# Nanobody against L-2-amino-thiazoline-4-carboxylic acid hydrolase

Target, from Bacillota: MGNTKDDKHLRDVHIMAERLAILYYRMVKNIIAEVGEERAEELVKKIIWEYGTDCGLNARKHVESLGEEAKLENFHLGNDLPSVGWTLEDDRILYCPFADTWKKLDFEKWGRLYCFVDQAKYEGYNPDLRCFHDKNVLDGDDYCIIRVEEPNENES

Starting nanobody, numbered sequentially: QVQLVESGGGLVQTGGSLRLSCAASGRISKKMIIGWFRQAPGKEREFVSSIVWSSGSTFYANSVKGRFTISRDNAKNTVYLQMNSLKAEDTAVYYCAAMGLLMGNSAIPSAYHYWGQGTQVTVSS

In silico complex, binder last:
Amino acid sequence: MGNTKDDKHLRDVHIMAERLAILYYRMVKNIIAEVGEERAEELVKKIIWEYGTDCGLNARKHVESLGEEAKLENFHLGNDLPSVGWTLEDDRILYCPFADTWKKLDFEKWGRLYCFVDQAKYEGYNPDLRCFHDKNVLDGDDYCIIRVEEPNENES
Amino acid sequence: QVQLVESGGGLVQTGGSLRLSCAASGRISKKMIIGWFRQAPGKEREFVSSIVWSSGSTFYANSVKGRFTISRDNAKNTVYLQMNSLKAEDTAVYYCAAMGLLMGNSAIPSAYHYWGQGTQVTVSS
Repeated sequence: MGNTKDDKHLRDVHIMAERLAILYYRMVKNIIAEVGEERAEELVKKIIWEYGTDCGLNARKHVESLGEEAKLENFHLGNDLPSVGWTLEDDRILYCPFADTWKKLDFEKWGRLYCFVDQAKYEGYNPDLRCFHDKNVLDGDDYCIIRVEEPNENES
Repeated sequence: QVQLVESGGGLVQTGGSLRLSCAASGRISKKMIIGWFRQAPGKEREFVSSIVWSSGSTFYANSVKGRFTISRDNAKNTVYLQMNSLKAEDTAVYYCAAMGLLMGNSAIPSAYHYWGQGTQVTVSS
């Protein structure tokens, strides 16, 4: 039942995502201005990794509080962000409000660094998991594809 | 795209049983979760039960544990909700929904991208 209530949630998520993306943009620009691009890249990667790790640890905590193991199949129990603001078709992410905002700001290169939040999040949730962006709209692809590998999957 | 169609709702007396079905057409990814939600008049849609399509692992809201059982039939592309020991408070429209395994919180309706039209369950004393 995607109705008027879902439409309001969509607008709210988009507004919040846009504001967060603009905040990221301004923070990174000021870091670049203070320490130069090379050092800024190192700092931004560190910041995003620590932030993503916090998100992953939170998800792990929620799963474990339910008496479940932090396996990939249980990630959905971890109280991560709902996807209502993203447009999905099967395993493809056709619209990302963060990426949309950064494209409008000509900030794709630095916006792409934020996407490492996903790697950090899944590794924070379970250190044996590995996350990959097989496609990313900030790399020039038409959509994003995120793949997560479990320790016991020898064939993907 | 996945389309979901619920069936099996109806009128039943307190203490009775019903079996709901959720037939899926289109592509069900092995990385999907199928959930049941319900909505009583004037109330928010609430989580009932979910199943991981690939493994068959199941999860239940506390209010239905021991009374409801979720299951799947891979060959029929169908998920079932067996509802036993029904109570008046189980009266609601029941919805089947699907989400990706990597997505947010399976207890939250906004994490689900595909929804059925719903089937009415009415429990009378």

All structures and binding effects here are model predictions and may differ from what experiments would show.

## Around target His76 and Asn79

Per the prediction, p.Ile33Val in CDR1 appears to boost binding. Both side chains rest against target His76, so the contacts offer no clear reason, though the shorter valine may fit more comfortably. This mutant becomes the parent sequence.

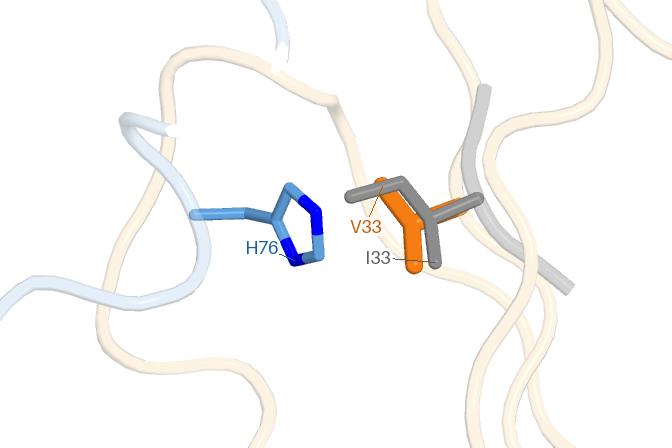
p.Ile33Val beside target His76, with the old side chain in gray, the new one in orange and target residues in blue. These views use one predicted model apiece and draw its polar contacts as dashes; the description keeps to bonds found in a majority of the models.

The CDR3 replacement p.Asn105Leu is flagged as probably binding far more loosely than the parent sequence. Asparagine lies against target Asn79, and leucine extends that contact to Asp80 and Pro82. A purely hydrophobic group may suit this polar loop poorly despite touching more of it. Asn105 stays.

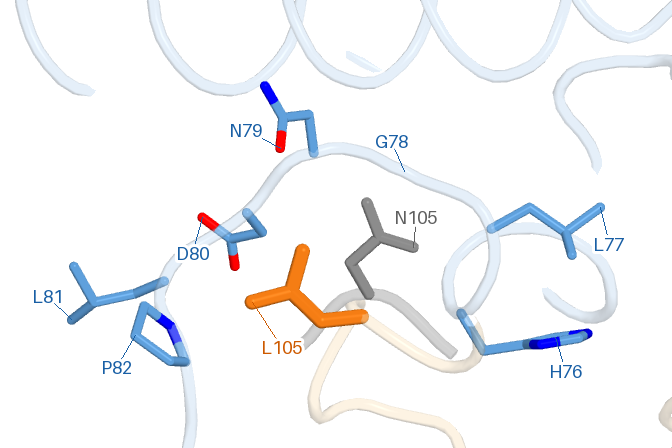
p.Asn105Leu against the target stretch from His76 to Pro82.

## The rim and the target Leu81–Thr87 stretch

With p.Ser55Met in CDR2 and p.Ala107Leu and p.His113Arg in CDR3 applied, predicted binding is enhanced. Met55 trades a hydrogen bond to target Glu73 for packing against Leu72 and Glu73, while Leu107 reaches target Leu66, where alanine had no steady partner. Arg113 gives up histidine's contacts with target Ser83 and Leu88, keeps a hydrogen bond to the Trp86 backbone, and adds others to Thr87 and the Val84 backbone. Binder Arg27 also gains a salt bridge to target Glu89. No replacement can be credited alone, and all three join the parent sequence.

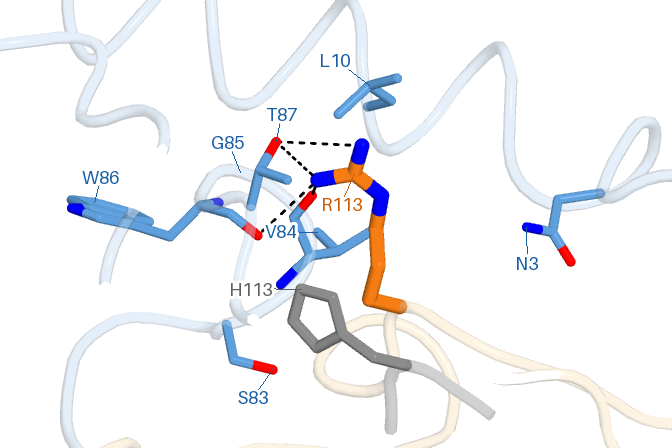
p.His113Arg with target Ser83 through Thr87.

In the model, p.Ala111Asn in CDR3 appears to be neutral. Asparagine keeps the packing on target Pro82 and one hydrogen bond to Ser83, but loses alanine's backbone pairing with Ser83 and Val84. A new backbone bond from binder Gly104 to target Asp80 may compensate. The parent sequence is unchanged.

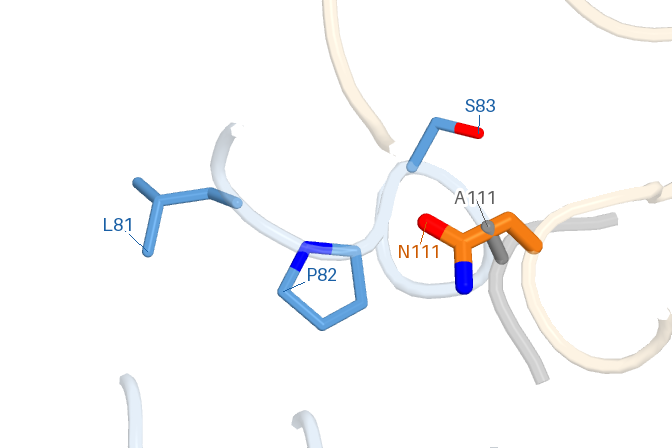
p.Ala111Asn beside target Leu81, Pro82 and Ser83.

## CDR3 along the target His76–Leu81 stretch

The CDR3 mutant combining p.Gly104Ala, p.Ser106Thr and p.Tyr112Gly is predicted to bind much more loosely than the parent sequence. Ala104 touches target His76 but lacks glycine's backbone bond to Leu81. Ser106 hydrogen-bonds to both the side chain and backbone of target His76, whereas threonine merely grazes Leu77. Removing Tyr112 ends only a faint contact with target Val84. The lost hydrogen bonds are a plausible cause, and the mutant is dropped.

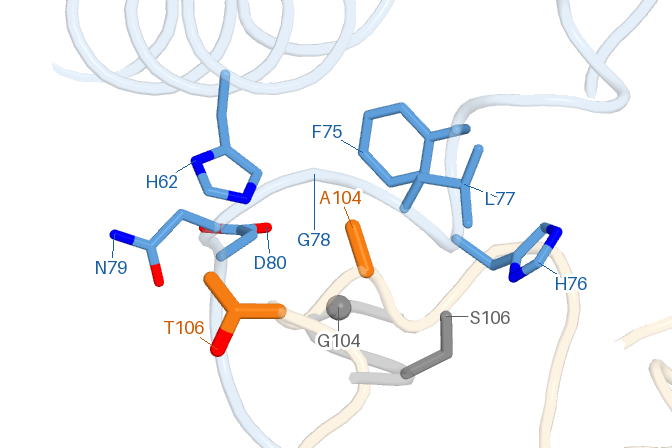
p.Gly104Ala and p.Ser106Thr near target Phe75 through Asp80.

With p.Val52His in CDR2 and p.Gly104Lys and p.Ser110Tyr in CDR3 applied, binding is expected to be reduced. His52 contacts target Glu73 in place of valine's partner His76, and Tyr110 meets target His9 as serine does. Lys104 loses the backbone bond to target Leu81 and lies against Asp80, with its positive charge close to Lys121. That repulsion may contribute, but the whole binder also shifts, which obscures the cause. None is kept.

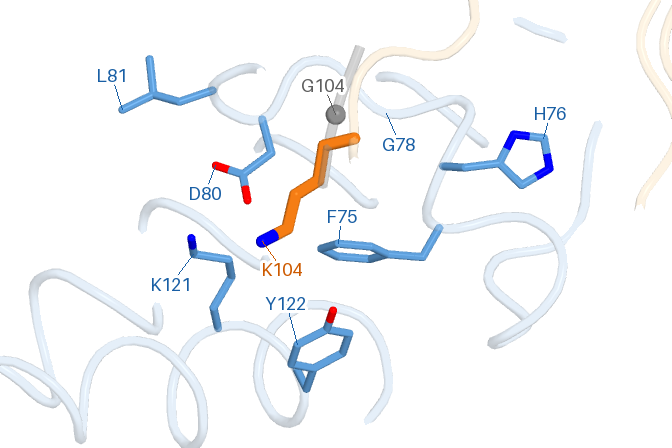
p.Gly104Lys among target Asp80, Leu81, Lys121 and Tyr122.

Per the prediction, p.Gly104Trp, p.Ser106Arg and p.Ala111Leu together appear to compromise binding severely. The mutant cannot be placed reliably on the target, so its contacts are unknown. All three original residues are small and bond to the target backbone, suggesting that bulky substitutes keep CDR3 from lying close. The parent sequence stands.

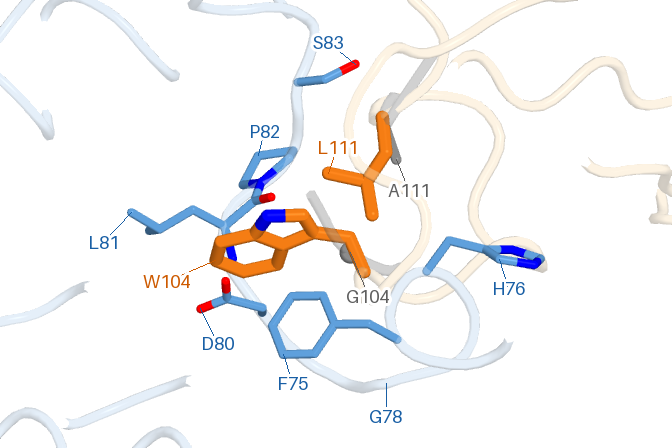
p.Gly104Trp and p.Ala111Leu laid onto the parent sequence's pose, near target His76 and Asp80 through Ser83.

## Hydrophobic contacts and the target Glu73 edge

The mutant with p.Ile28Leu in CDR1 and p.Leu102Asn and p.Ser110Val in CDR3 is flagged as probably looser than the parent sequence. Leu102 nestles against target Tyr122 and Val148 and bonds to Tyr122 through its backbone, while asparagine only brushes Phe75, Tyr122 and Ile146. Position 28 loses a marginal contact with target Asp90, and Val110 adds target Pro82 and Val84 to the His9 contact. A polar amide in a hydrophobic pocket is the likeliest cost, though it is not tested alone. The mutant is set aside.

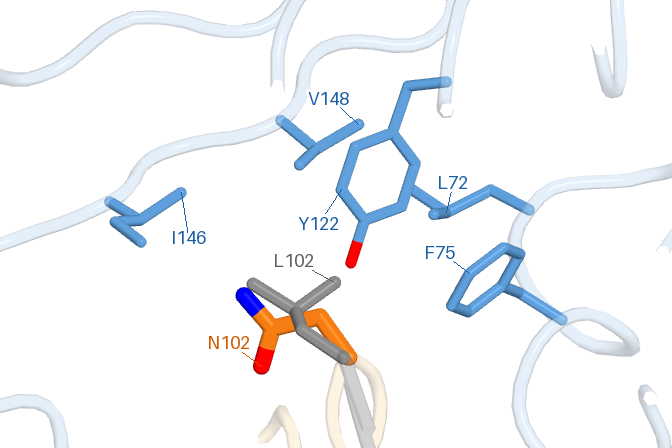
p.Leu102Asn with target Leu72, Phe75, Tyr122, Ile146 and Val148.

With p.Ser57Arg applied in CDR2, predicted binding is sharply reduced. Arginine keeps the contact with target Glu73 and adds a salt bridge to Glu68, but binder Met103 loses target Leu81 and binder Ala111 loses its backbone bond to target Val84. Accommodating the long side chain may disturb how CDR3 sits. Ser57 stays.

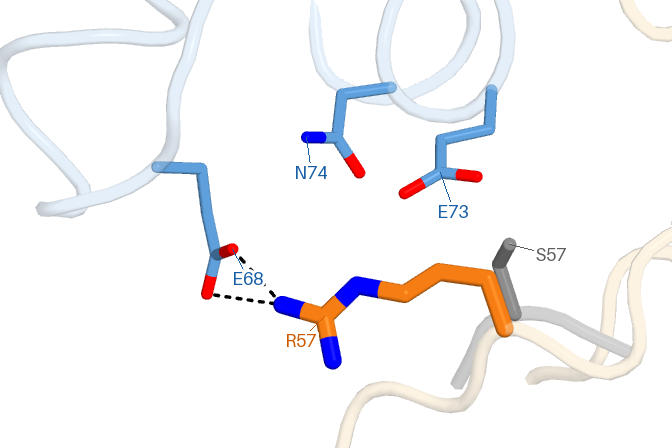
p.Ser57Arg beside target Glu68, Glu73 and Asn74.

In the model, p.Met103Leu in CDR3 appears to weaken binding. Methionine spans target Leu81, Ser83 and Trp86, but leucine contacts only Ser83, and the salt bridge from binder Arg27 to target Glu89 also disappears. The site seems to need methionine's reach and flexibility, so Met103 is retained.

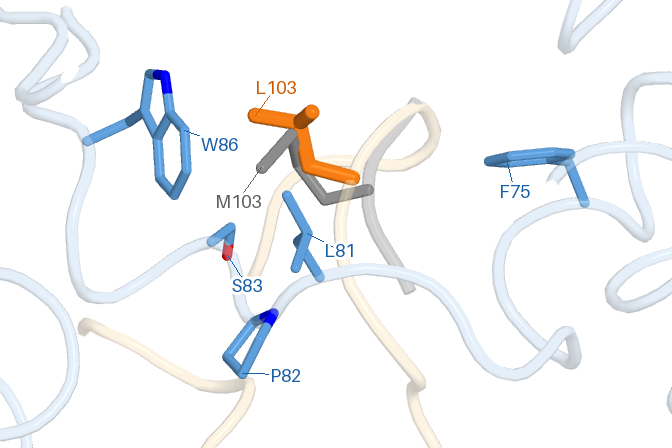
p.Met103Leu with target Leu81, Pro82, Ser83 and Trp86.

Combining p.Ser50Lys in CDR2 with p.Leu101Phe and p.Ser106Val in CDR3 is predicted to give looser binding than the parent sequence. Position 50 stays marginal, skimming target Glu73 instead of His76, and Phe101 adds target Leu72 to its contacts with Glu73 and His76. Val106 preserves the backbone pairing with target His76 but has no hydroxyl for serine's other hydrogen bonds. That loss may matter, although the binder also moves on the target. These replacements are not carried forward.

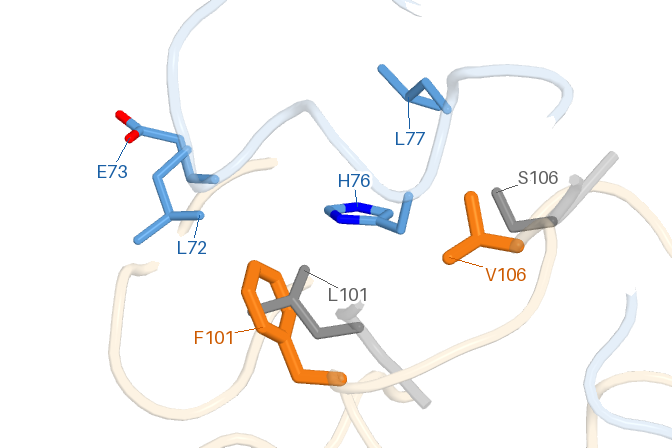
p.Leu101Phe and p.Ser106Val near target Leu72, Glu73, His76 and Leu77.

## CDR3 at target His76 and Asn79

With p.Ser106Lys applied alone, binding is expected to be greatly reduced. Lysine reaches out to hydrogen-bond with target Asn74 and the Glu73 backbone and leans on Leu77, abandoning all of serine's contacts with His76. As every mutant altered here fares worse, a small hydroxyl side chain seems to fit best. Ser106 stays.

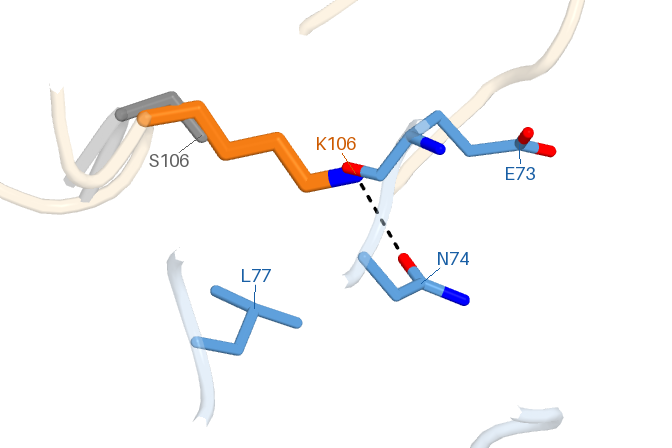
p.Ser106Lys near target Glu73, Asn74 and Leu77, with the old binder laid onto the new pose.

Per the prediction, p.Asn105Gln appears to strengthen binding. Asparagine's hydrogen bond to target Asn79 gives way to one with the Asp80 backbone, and glutamine lies against both Asn79 and Pro82. Its own backbone now pairs with target His76 and Gly78. Leucine also reaches Pro82, so the advantage probably comes from combining extra length with a polar amide. This mutant becomes the parent sequence.

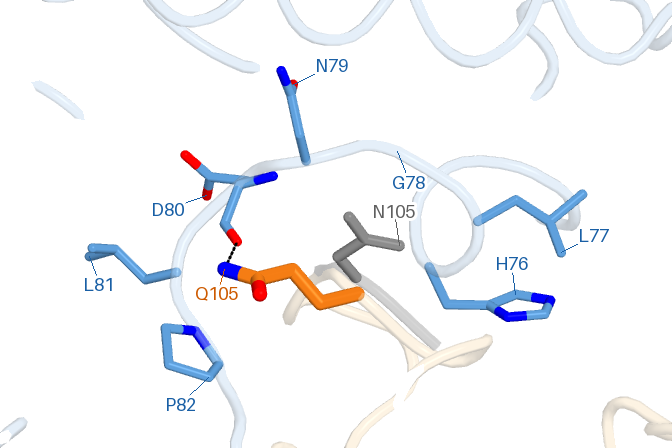
p.Asn105Gln against the target stretch from His76 to Pro82.

## CDR1 and CDR2 at the rim

The CDR2 replacement p.Met55Val is flagged as probably indistinguishable from the parent sequence. Valine keeps target Glu73 but no longer reaches Leu72, while binder Ser57 gains a hydrogen bond to target Glu73. Methionine's extra reach seems dispensable, but with no gain the parent sequence stands.

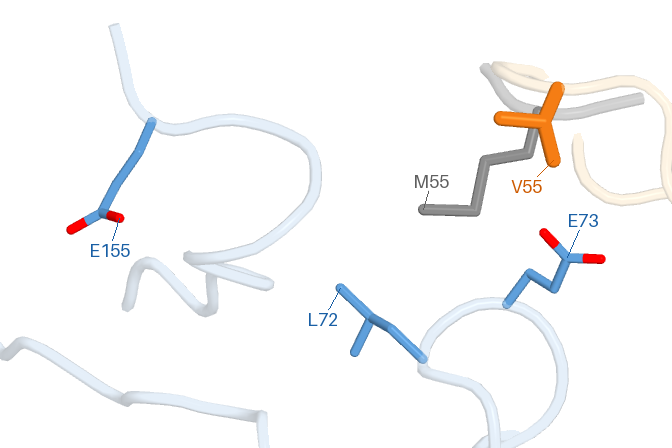
p.Met55Val beside target Leu72 and Glu73.

With p.Ser29Pro applied in CDR1, predicted binding is maintained. Proline still touches target Asp90 but lacks serine's hydrogen bond to its backbone, suggesting that this bond contributes little. Ser29 is retained.

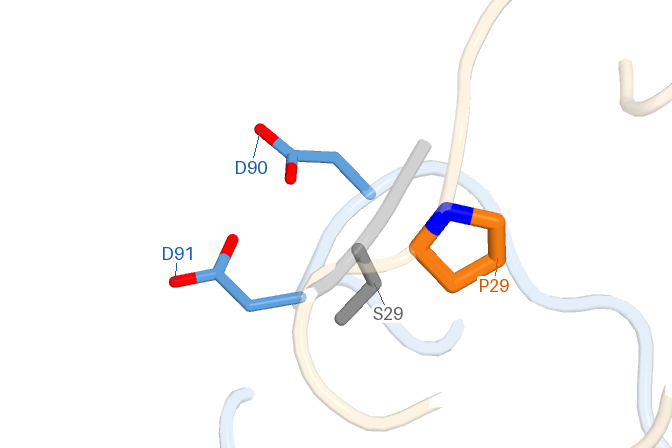
p.Ser29Pro beside target Asp90 and Asp91.

In the model, p.Ser57Gly in CDR2 appears to be neutral. Serine's contact with target Glu73 fades to a light touch. Taken with the arginine mutant, this suggests that a small residue suffices here. The parent sequence is unchanged.

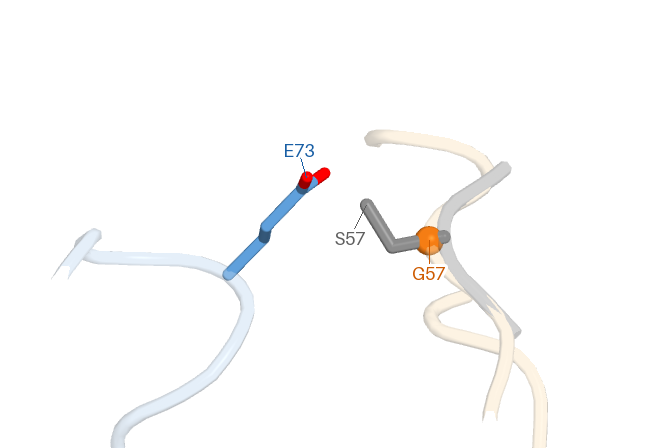
p.Ser57Gly beside target Glu73.

## The whole interface

The best design carries p.Ile33Val, p.Ser55Met, p.Asn105Gln, p.Ala107Leu and p.His113Arg. It is predicted to bind far better than the starting nanobody, with a confidently modelled interface.

Final sequence: QVQLVESGGGLVQTGGSLRLSCAASGRISKKMVIGWFRQAPGKEREFVSSIVWSMGSTFYANSVKGRFTISRDNAKNTVYLQMNSLKAEDTAVYYCAAMGLLMGQSLIPSAYRYWGQGTQVTVSS

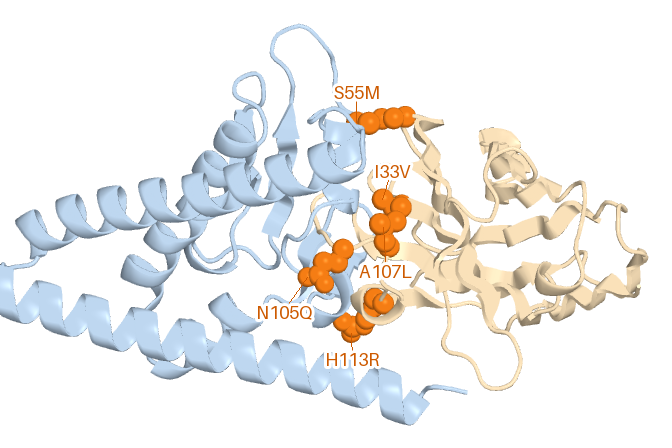
The final complex, with the target in pale blue, the binder in pale orange and side chains that differ from the start as orange spheres.

The predictions favor a CDR3 that lies close along target His76 through Trp86, held largely by backbone hydrogen bonds. On the binder, this means glycine at 104, serine at 106 and valine at 33 against target His76, and glutamine at 105 for the polar target loop. Hydrophobic anchoring is best served by Met103 reaching target Leu81 and Trp86, and probably by Leu102 against target Tyr122 and Val148. Met55, Leu107 and Arg113 are favored as a set, while positions 29, 55, 57 and 111 each tolerate at least one substitute.

The predictions disfavor leucine at 103 or 105, long basic side chains at 57 or 106 and, on the evidence of combined mutants only, bulk at 104 or a polar residue at 102. Extra packing or a new salt bridge does not appear to pay when CDR3 loses its existing hold on the target.